Minibinder design against a cupin type-2 domain-containing protein

The target is a cupin type-2 domain-containing protein from Gammaproteobacteria: MRTVHVIEAGRTPAPVKVVGETITILAGGDLTKPFEVHIQEGVQGGGPPLHFHPWDEAFYVIDGQVEVTVAGQSTTVSPGGYVHIPAGSIHAYKNISPTAKMIGVVSDPRGGQFFAALDQLKVPEDLPRILEISEGFGVTFLLPKSPGHA

The starting binder, a 67-residue minibinder, is: SLPRMVEVEFPPVKGMDGRMVQVNLVVEPEGKPFYPVTQRDWNKLSDANKAKIDRKADRVLEILRAQ

Predicted complex (target, then binder):
Amino acid sequence: MRTVHVIEAGRTPAPVKVVGETITILAGGDLTKPFEVHIQEGVQGGGPPLHFHPWDEAFYVIDGQVEVTVAGQSTTVSPGGYVHIPAGSIHAYKNISPTAKMIGVVSDPRGGQFFAALDQLKVPEDLPRILEISEGFGVTFLLPKSPGHA
Amino acid sequence: SLPRMVEVEFPPVKGMDGRMVQVNLVVEPEGKPFYPVTQRDWNKLSDANKAKIDRKADRVLEILRAQ
Repeated sequence: MRTVHVIEAGRTPAPVKVVGETITILAGGDLTKPFEVHIQEGVQGGGPPLHFHPWDEAFYVIDGQVEVTVAGQSTTVSPGGYVHIPAGSIHAYKNISPTAKMIGVVSDPRGGQFFAALDQLKVPEDLPRILEISEGFGVTFLLPKSPGHA
Repeated sequence: SLPRMVEVEFPPVKGMDGRMVQVNLVVEPEGKPFYPVTQRDWNKLSDANKAKIDRKADRVLEILRAQ
């Protein structure tokens, strides 16, 4: 049975660190919940490369500028802007302002569980572990084709 | 350049663990090519099958870039 969940300003959970992004998970972590909500904050250049996963992702930009690439089309999203990325869509996003802050929503509690599983892991030191965890959650990062090497 | 991201489907190939691996070619509008598979699944392919996939991808890229 799901219960009412209220978090007052100033009482948000301790964030996790996901490859330089600071993510505060507000609503997540239970298979009986229909979605997960988080706050994501980072600096210029932060954000995932091209990937896809089996859940919908949406975000609303609170501050800063984020470049979003979906199906090869890039759009700069400013404060007040919203983007919805359907499950299975190949996408990337990148903070292009000095800082950026957004609310994220995913259609599956696995989104927040994935972020929590990556907490404190670093690139390049933990890259093999990050990719292993990602695969376990159904998150696939696209593999660059090497030019002509066997 | 391409008007949209292009995904080209290749026949699946049997990995060295006996499982079938679907390797498509994804090409960004700017022409950068990717395989939408994990490094683990790619590493399960024989060198011969990797080379065959790379050759098919190179041929597709040549065709796309000529447009």

All structures and outcomes here come from computed predictions of the interface, not from measurements.

1. The first mutant carries R4Y, M5Q and P36K. In a binder loop, R4 grazes target A71 and M5 rests against target A71, G72 and I90, while P36 in strand 4 touches target L142. Predicted binding is improved, and this mutant becomes the baseline. Y4 brushes target Q73, Q5 keeps only target A71, and K36 lies against target F52 and I90. Binder V37 gains target L143, while binder Q39 gains target L131 and a backbone hydrogen bond to target E135. Lysine's long hydrocarbon stem may reach nonpolar surface that proline cannot, though no single swap can be credited.

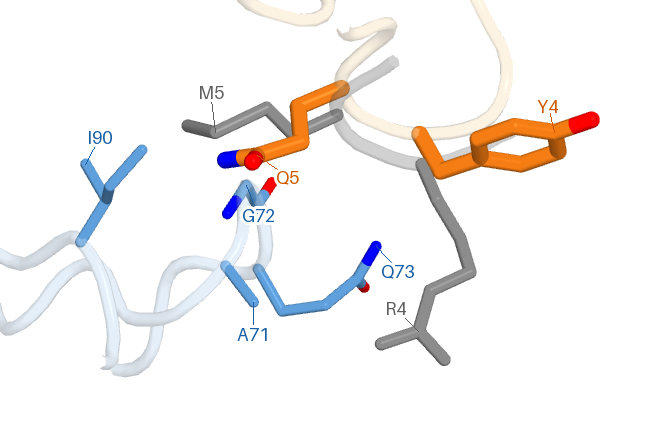
M5Q and R4Y near target A71, G72, Q73 and I90, with old side chains gray, new ones orange and target residues blue. Only one of the repeated predictions is pictured each time, with dashes for its possible hydrogen bonds; only those that persist from model to model count as bonds in the text.

2. E28Q removes a charge from strand 3, where E28 touches target L50. F34Y adds a hydroxyl to a strand 4 ring lying against target L50, L142, L143 and P144. Computed binding goes down sharply, and the baseline stays. Both new residues keep those partners, but binder Q39 and R40 lose their backbone hydrogen bonds to target E135, and Q39 leaves target L143. A shift of helix 1 may be responsible, since the local contacts do not explain the drop.

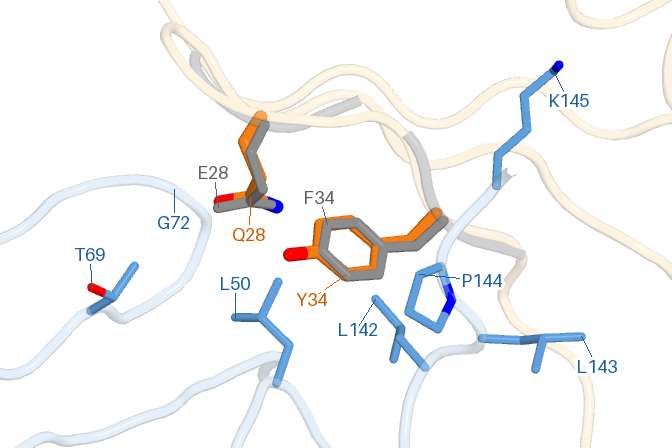
F34Y and E28Q with target residues including L50, L142, L143 and P144.

3. Q5E, in the loop touching target A71, comes with D58A and L61Y in helix 2. D58 forms a salt bridge with target K145, and L61 leans on the same lysine. Predicted binding is reduced. The binder docks differently, with E5 grazing target K145 and neither A58 nor Y61 in steady contact. Removing the acid that pairs with the lysine may help unseat it.

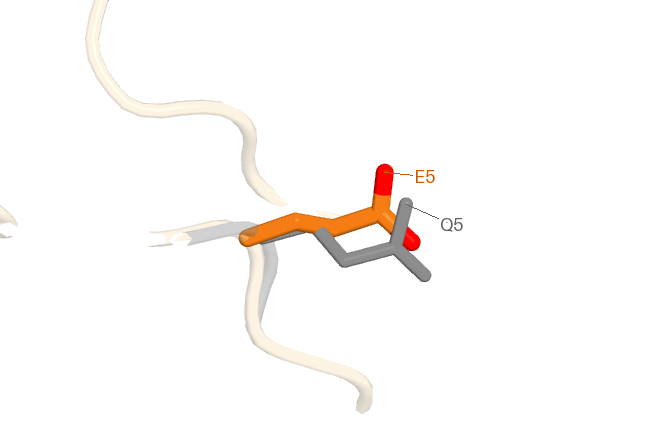
Q5E, with the old binder overlaid on the new pose and no target residue near enough to draw.

4. This mutant pairs Q5Y with Q39K. Q5 touches target A71, while Q39 in helix 1 meets target L131 and L143 and makes a backbone hydrogen bond to target E135. The result is a large reduction in predicted binding. Y5 covers target A71 and G72, and binder T38 gains target T140. K39 keeps the hydrogen bond but loses both leucines, and binder V26 leaves target I90. The lost nonpolar packing probably outweighs the gains.

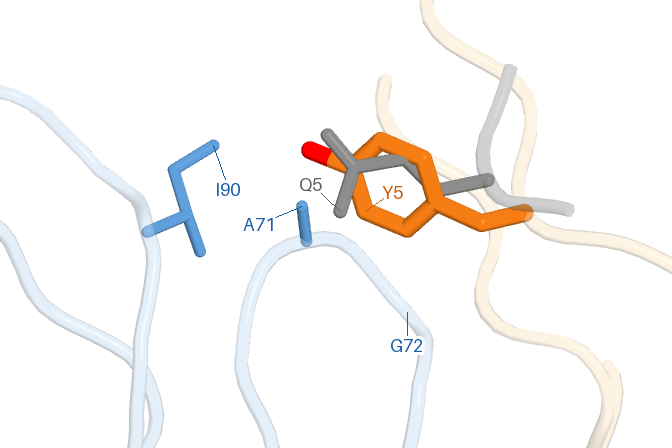
Q5Y beside target A71, G72 and I90.

5. Q5A shortens the loop residue on target A71. In helix 2, A57M and D58M replace residues that engage target K145 through packing and a salt bridge, respectively. Computed binding goes down. In a changed pose, A5 sits against target K145 with a hydrogen bond between their backbones, and neither methionine finds a lasting partner. Added bulk and lost charge may both suit the lysine's surroundings poorly.

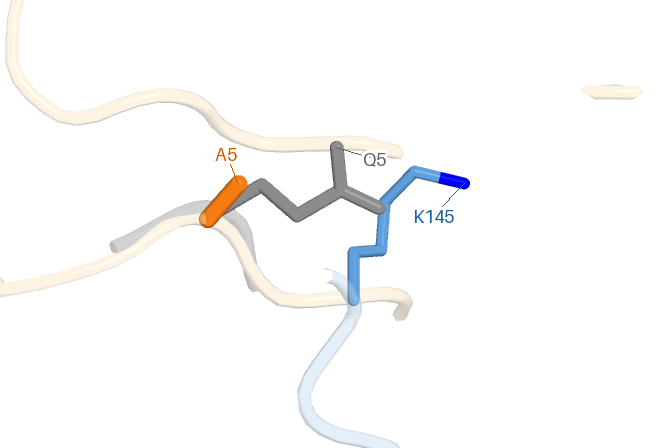
Q5A and target K145, with the old binder overlaid on the new pose.

6. Next come E28P, K36H and Q39N. The strand residues E28 and K36 touch target L50 and the target F52 and I90 pair, respectively, while Q39 engages target L131, L143 and E135. Predicted binding is reduced relative to the baseline. The binder repositions, and none of the new residues holds a steady contact. Proline lacks a backbone NH and could disturb strand 3, while the other swaps shorten side chains that reached nonpolar surface.

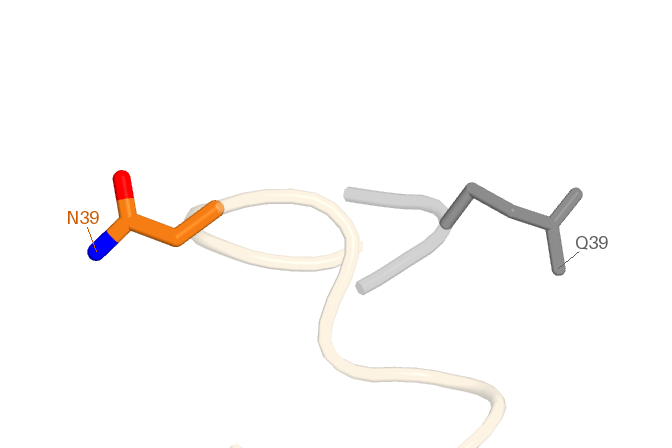
Q39N, with the old binder superimposed on the new pose and no target residue in range.

7. Y4N and Q5L alter neighbouring loop positions, where Y4 skims target Q73 and Q5 touches target A71. With this pair, computed binding goes down. N4 lightly touches target G72 and Q73, and L5 rests on target A71 and G72. The contacts offer no clear explanation, but they show that touching more of this target loop need not help.

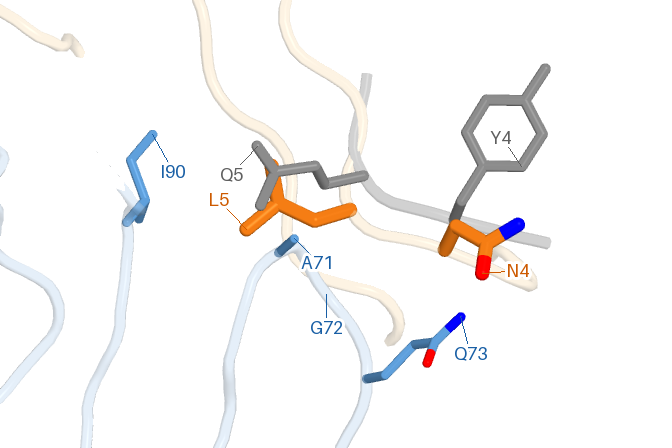
Q5L and Y4N near target A71, G72, Q73 and I90.

8. P29N replaces a loop proline that rests on target G72, and K36M replaces the lysine against target F52 and I90. Predicted binding is greatly reduced. The binder cannot be placed reliably, so its new contacts are unknown. A more flexible loop or the loss of lysine's charge could contribute.

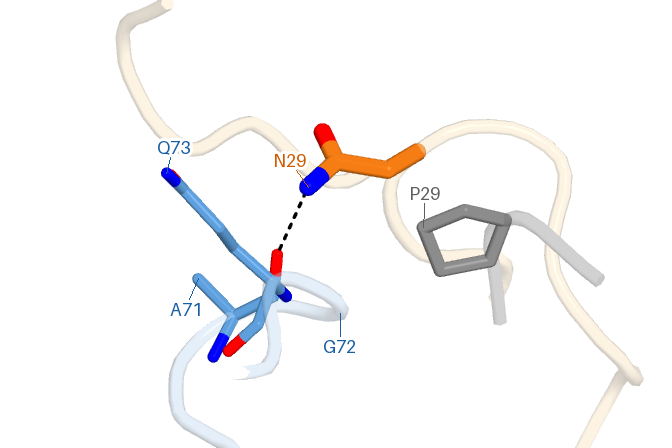
P29N with target A71, G72 and Q73.

9. P33T and K36A both lie in strand 4. P33 sits against target K145, with a hydrogen bond joining their backbones, and K36 covers target F52 and I90. Computed binding goes down steeply. The pose changes, leaving T33 without a stable partner and A36 just brushing target G148. Alanine cannot match lysine's reach, and threonine may hold the backbone less firmly than proline.

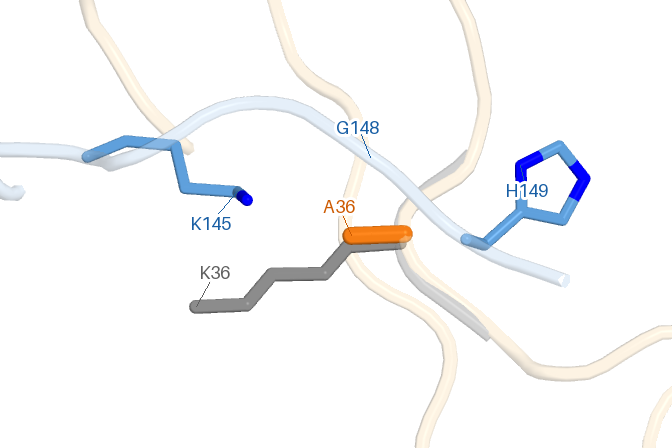
K36A with target K145, G148 and H149, the old binder laid over the new pose.

10. E28Q, P29I and K36F are tried together. In the baseline, E28 touches target L50, P29 touches target G72, and K36 meets target F52 and I90. A large reduction in predicted binding follows. The binder adopts another pose in which all three positions lack steady contacts. Although phenylalanine looks suited to a nonpolar patch, its rigid ring may fit poorly, or the lost proline may be to blame.

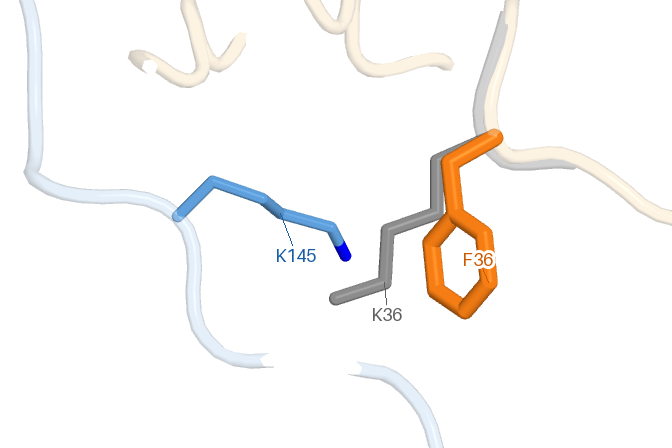
K36F and target K145, with the old binder superimposed on the new pose.

11. P3Q changes a loop residue that only skims target Q73. Q39E puts an acid where Q39 meets target L131, L143 and E135. Predicted binding is strongly reduced, and no dependable pose emerges. Repulsion between binder E39 and target E135 is plausible, although the loop swap cannot be excluded.

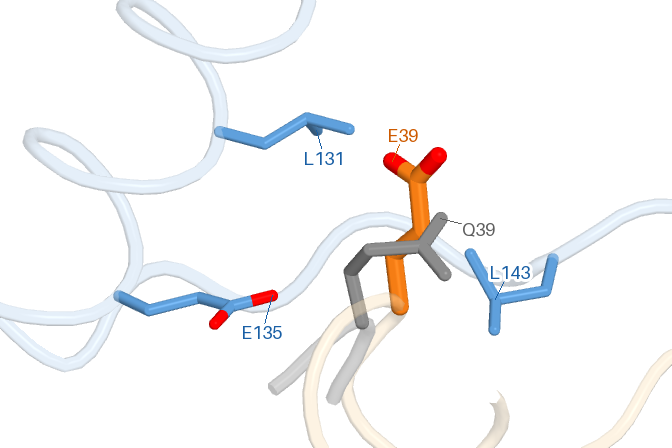
Q39E near target L131, E135 and L143, with the mutant placed on the earlier design's pose.

12. This mutant combines F34Y, R40A and D58G. F34 lies against target L50, L142, L143 and P144. R40 in helix 1 holds target E135 through packing, a salt bridge and a backbone hydrogen bond, and D58 pairs with target K145. Computed binding goes far down. The binder sits differently, with none of the three new residues steadily engaged. Losing both salt bridges is a likely cause, and glycine may also loosen helix 2.

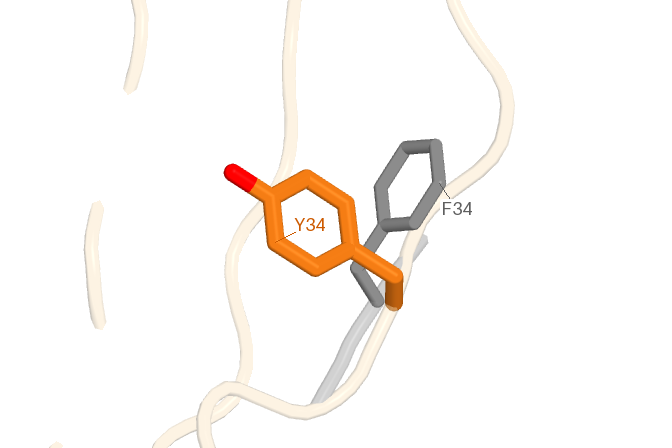
F34Y, with the old binder laid over the new pose and no target residue close enough to show.

13. P33Q and K36M change the strand 4 residues that meet target K145 and the target F52 and I90 pair, respectively. Predicted binding is reduced. Q33 preserves the packing and backbone hydrogen bond, M36 adds target L142 to lysine's partners, and binder D54 gains target K145. However, binder V26, E28 and P29 lose target I90, L50 and G72, respectively. The local gains seem to come at the expense of strand 3 and the loop after it.

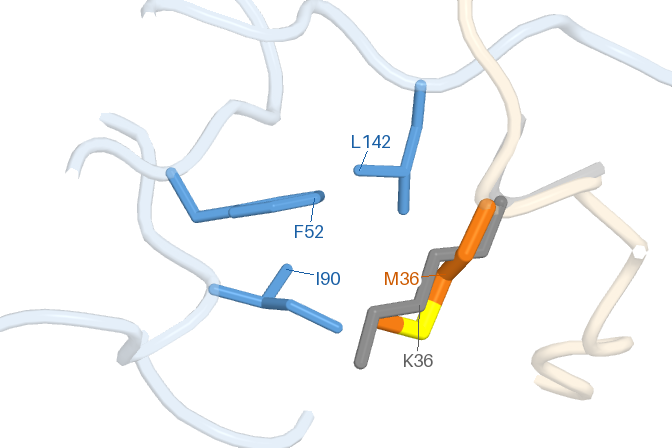
K36M against target F52, I90 and L142.

14. E28A trims the strand 3 side chain on target L50, and R40V replaces the arginine paired with target E135. Computed binding goes down by a wide margin. The binder docks another way, with no steady contact from A28 or V40. Valine cannot form the salt bridge and is less suited to a helix, which may release helix 1, though the alanine could also matter.

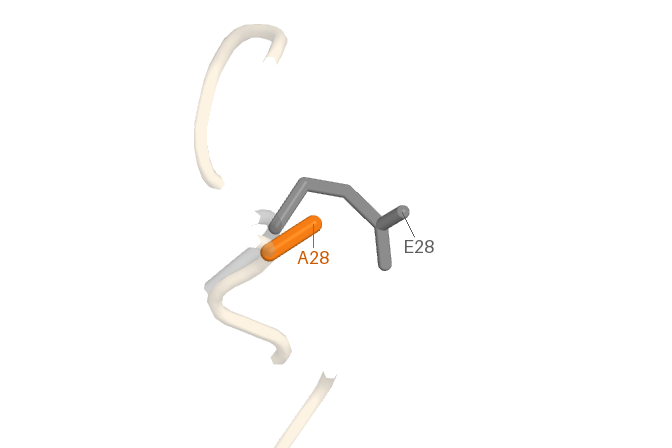
E28A, with the old binder overlaid on the new pose and no target residue within drawing range.

15. Y4D and T38S affect two binder loops. Y4 makes only glancing contact with target Q73, while T38 rests against target E135. Predicted binding is greatly reduced. The pose is too uncertain for contacts to explain why. Serine lacks threonine's methyl group and aspartate trades a ring for a charge, so either could be responsible.

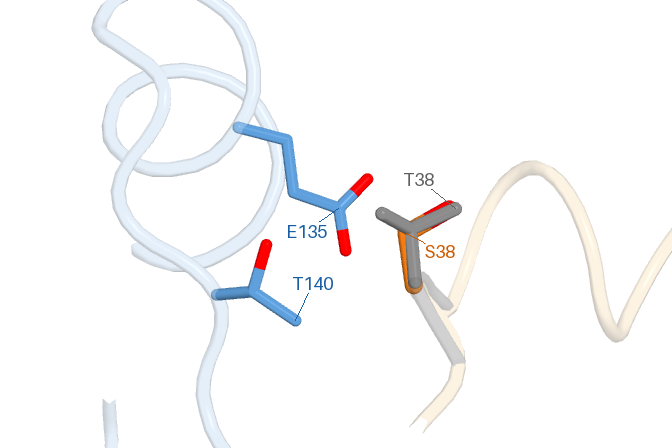
T38S near target E135 and T140, with the mutant placed on the earlier design's pose.

16. F10L changes a loop residue with no steady target contact, and E28Q neutralizes the strand 3 residue on target L50. Computed binding goes up, and both swaps join those of mutant 1 in the baseline. L10 still has no steady partner, Q28 keeps target L50, and binder Q39 loses target L143. A neutral amide may suit the leucine's surroundings, but E28Q also appears in mutants 2 and 10, so any benefit depends on context. F10L might act indirectly through the binder's fold.

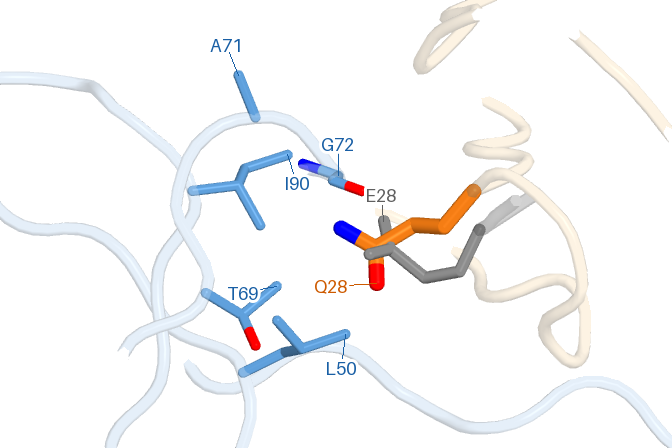
E28Q with target L50, T69, A71, G72 and I90.

17. E30D shortens a loop acid with no steady target contact, and F34Y modifies the ring against target L50, L142, L143 and P144. Predicted binding is improved over the new baseline, and both swaps are kept. D30 remains unengaged, Y34 retains the ring's partners, and binder P3 gains a backbone hydrogen bond to target Q73. Q28 and Y34 together sharply reduce predicted binding in mutant 2, which differs from this one only at positions 10 and 30. Those loop residues may therefore adjust how the binder presents its interface.

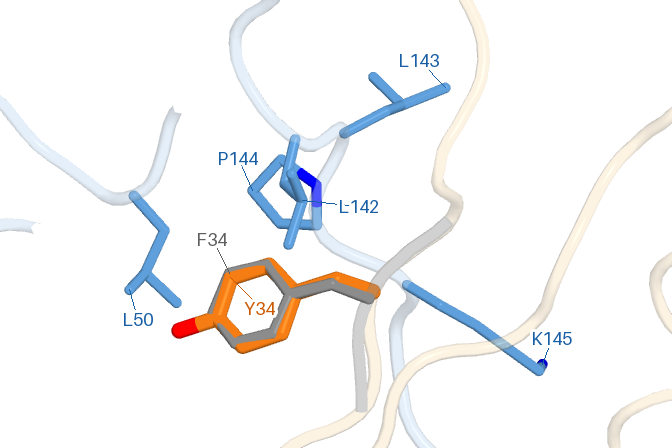
F34Y against target L50, L142, L143, P144 and K145.

Mutant 17 is the best design overall, with a confidently modelled interface and predicted binding greatly improved over the start. It carries R4Y, M5Q, F10L, E28Q, E30D, F34Y and P36K: SLPYQVEVELPPVKGMDGRMVQVNLVVQPDGKPYYKVTQRDWNKLSDANKAKIDRKADRVLEILRAQ

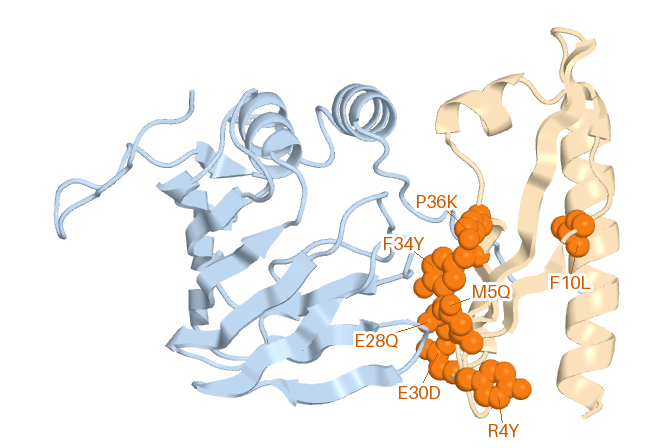
The whole final complex, with the target pale blue, the binder pale orange and side chains that differ from the start as orange spheres.

The predictions favor a binder that lays strand 4 along the target's L142 to K145 loop. Binder P33 and Y35 make backbone hydrogen bonds with target K145 and L143, respectively, and an aromatic ring at binder position 34 covers target L50, L142, L143 and P144. Nonpolar V26 and W42 extend the binder's packing. At binder position 36, lysine is favored against target F52. Mutants carrying histidine, methionine, alanine or phenylalanine there all have reduced predicted binding, though each includes other swaps.

Two charged target residues appear to anchor the pose. Target E135 pairs with binder R40, supported by binder T38 and a neutral Q39 that also reaches target L131. Target K145 pairs with binder D54 and D58, with binder A57 and L61 alongside. Near target L50, A71 and G72, the predictions favor glutamine at binder positions 5 and 28 and proline at 29.

The predictions argue against removing binder R40 or D58, since every mutant that does so changes pose. They also disfavor charging position 39, replacing the interface prolines, or gaining local contact at the cost of packing elsewhere. Because no swap is tested alone, these preferences apply to combinations: binder Q28 and Y34 are favored together when accompanied by L10 and D30.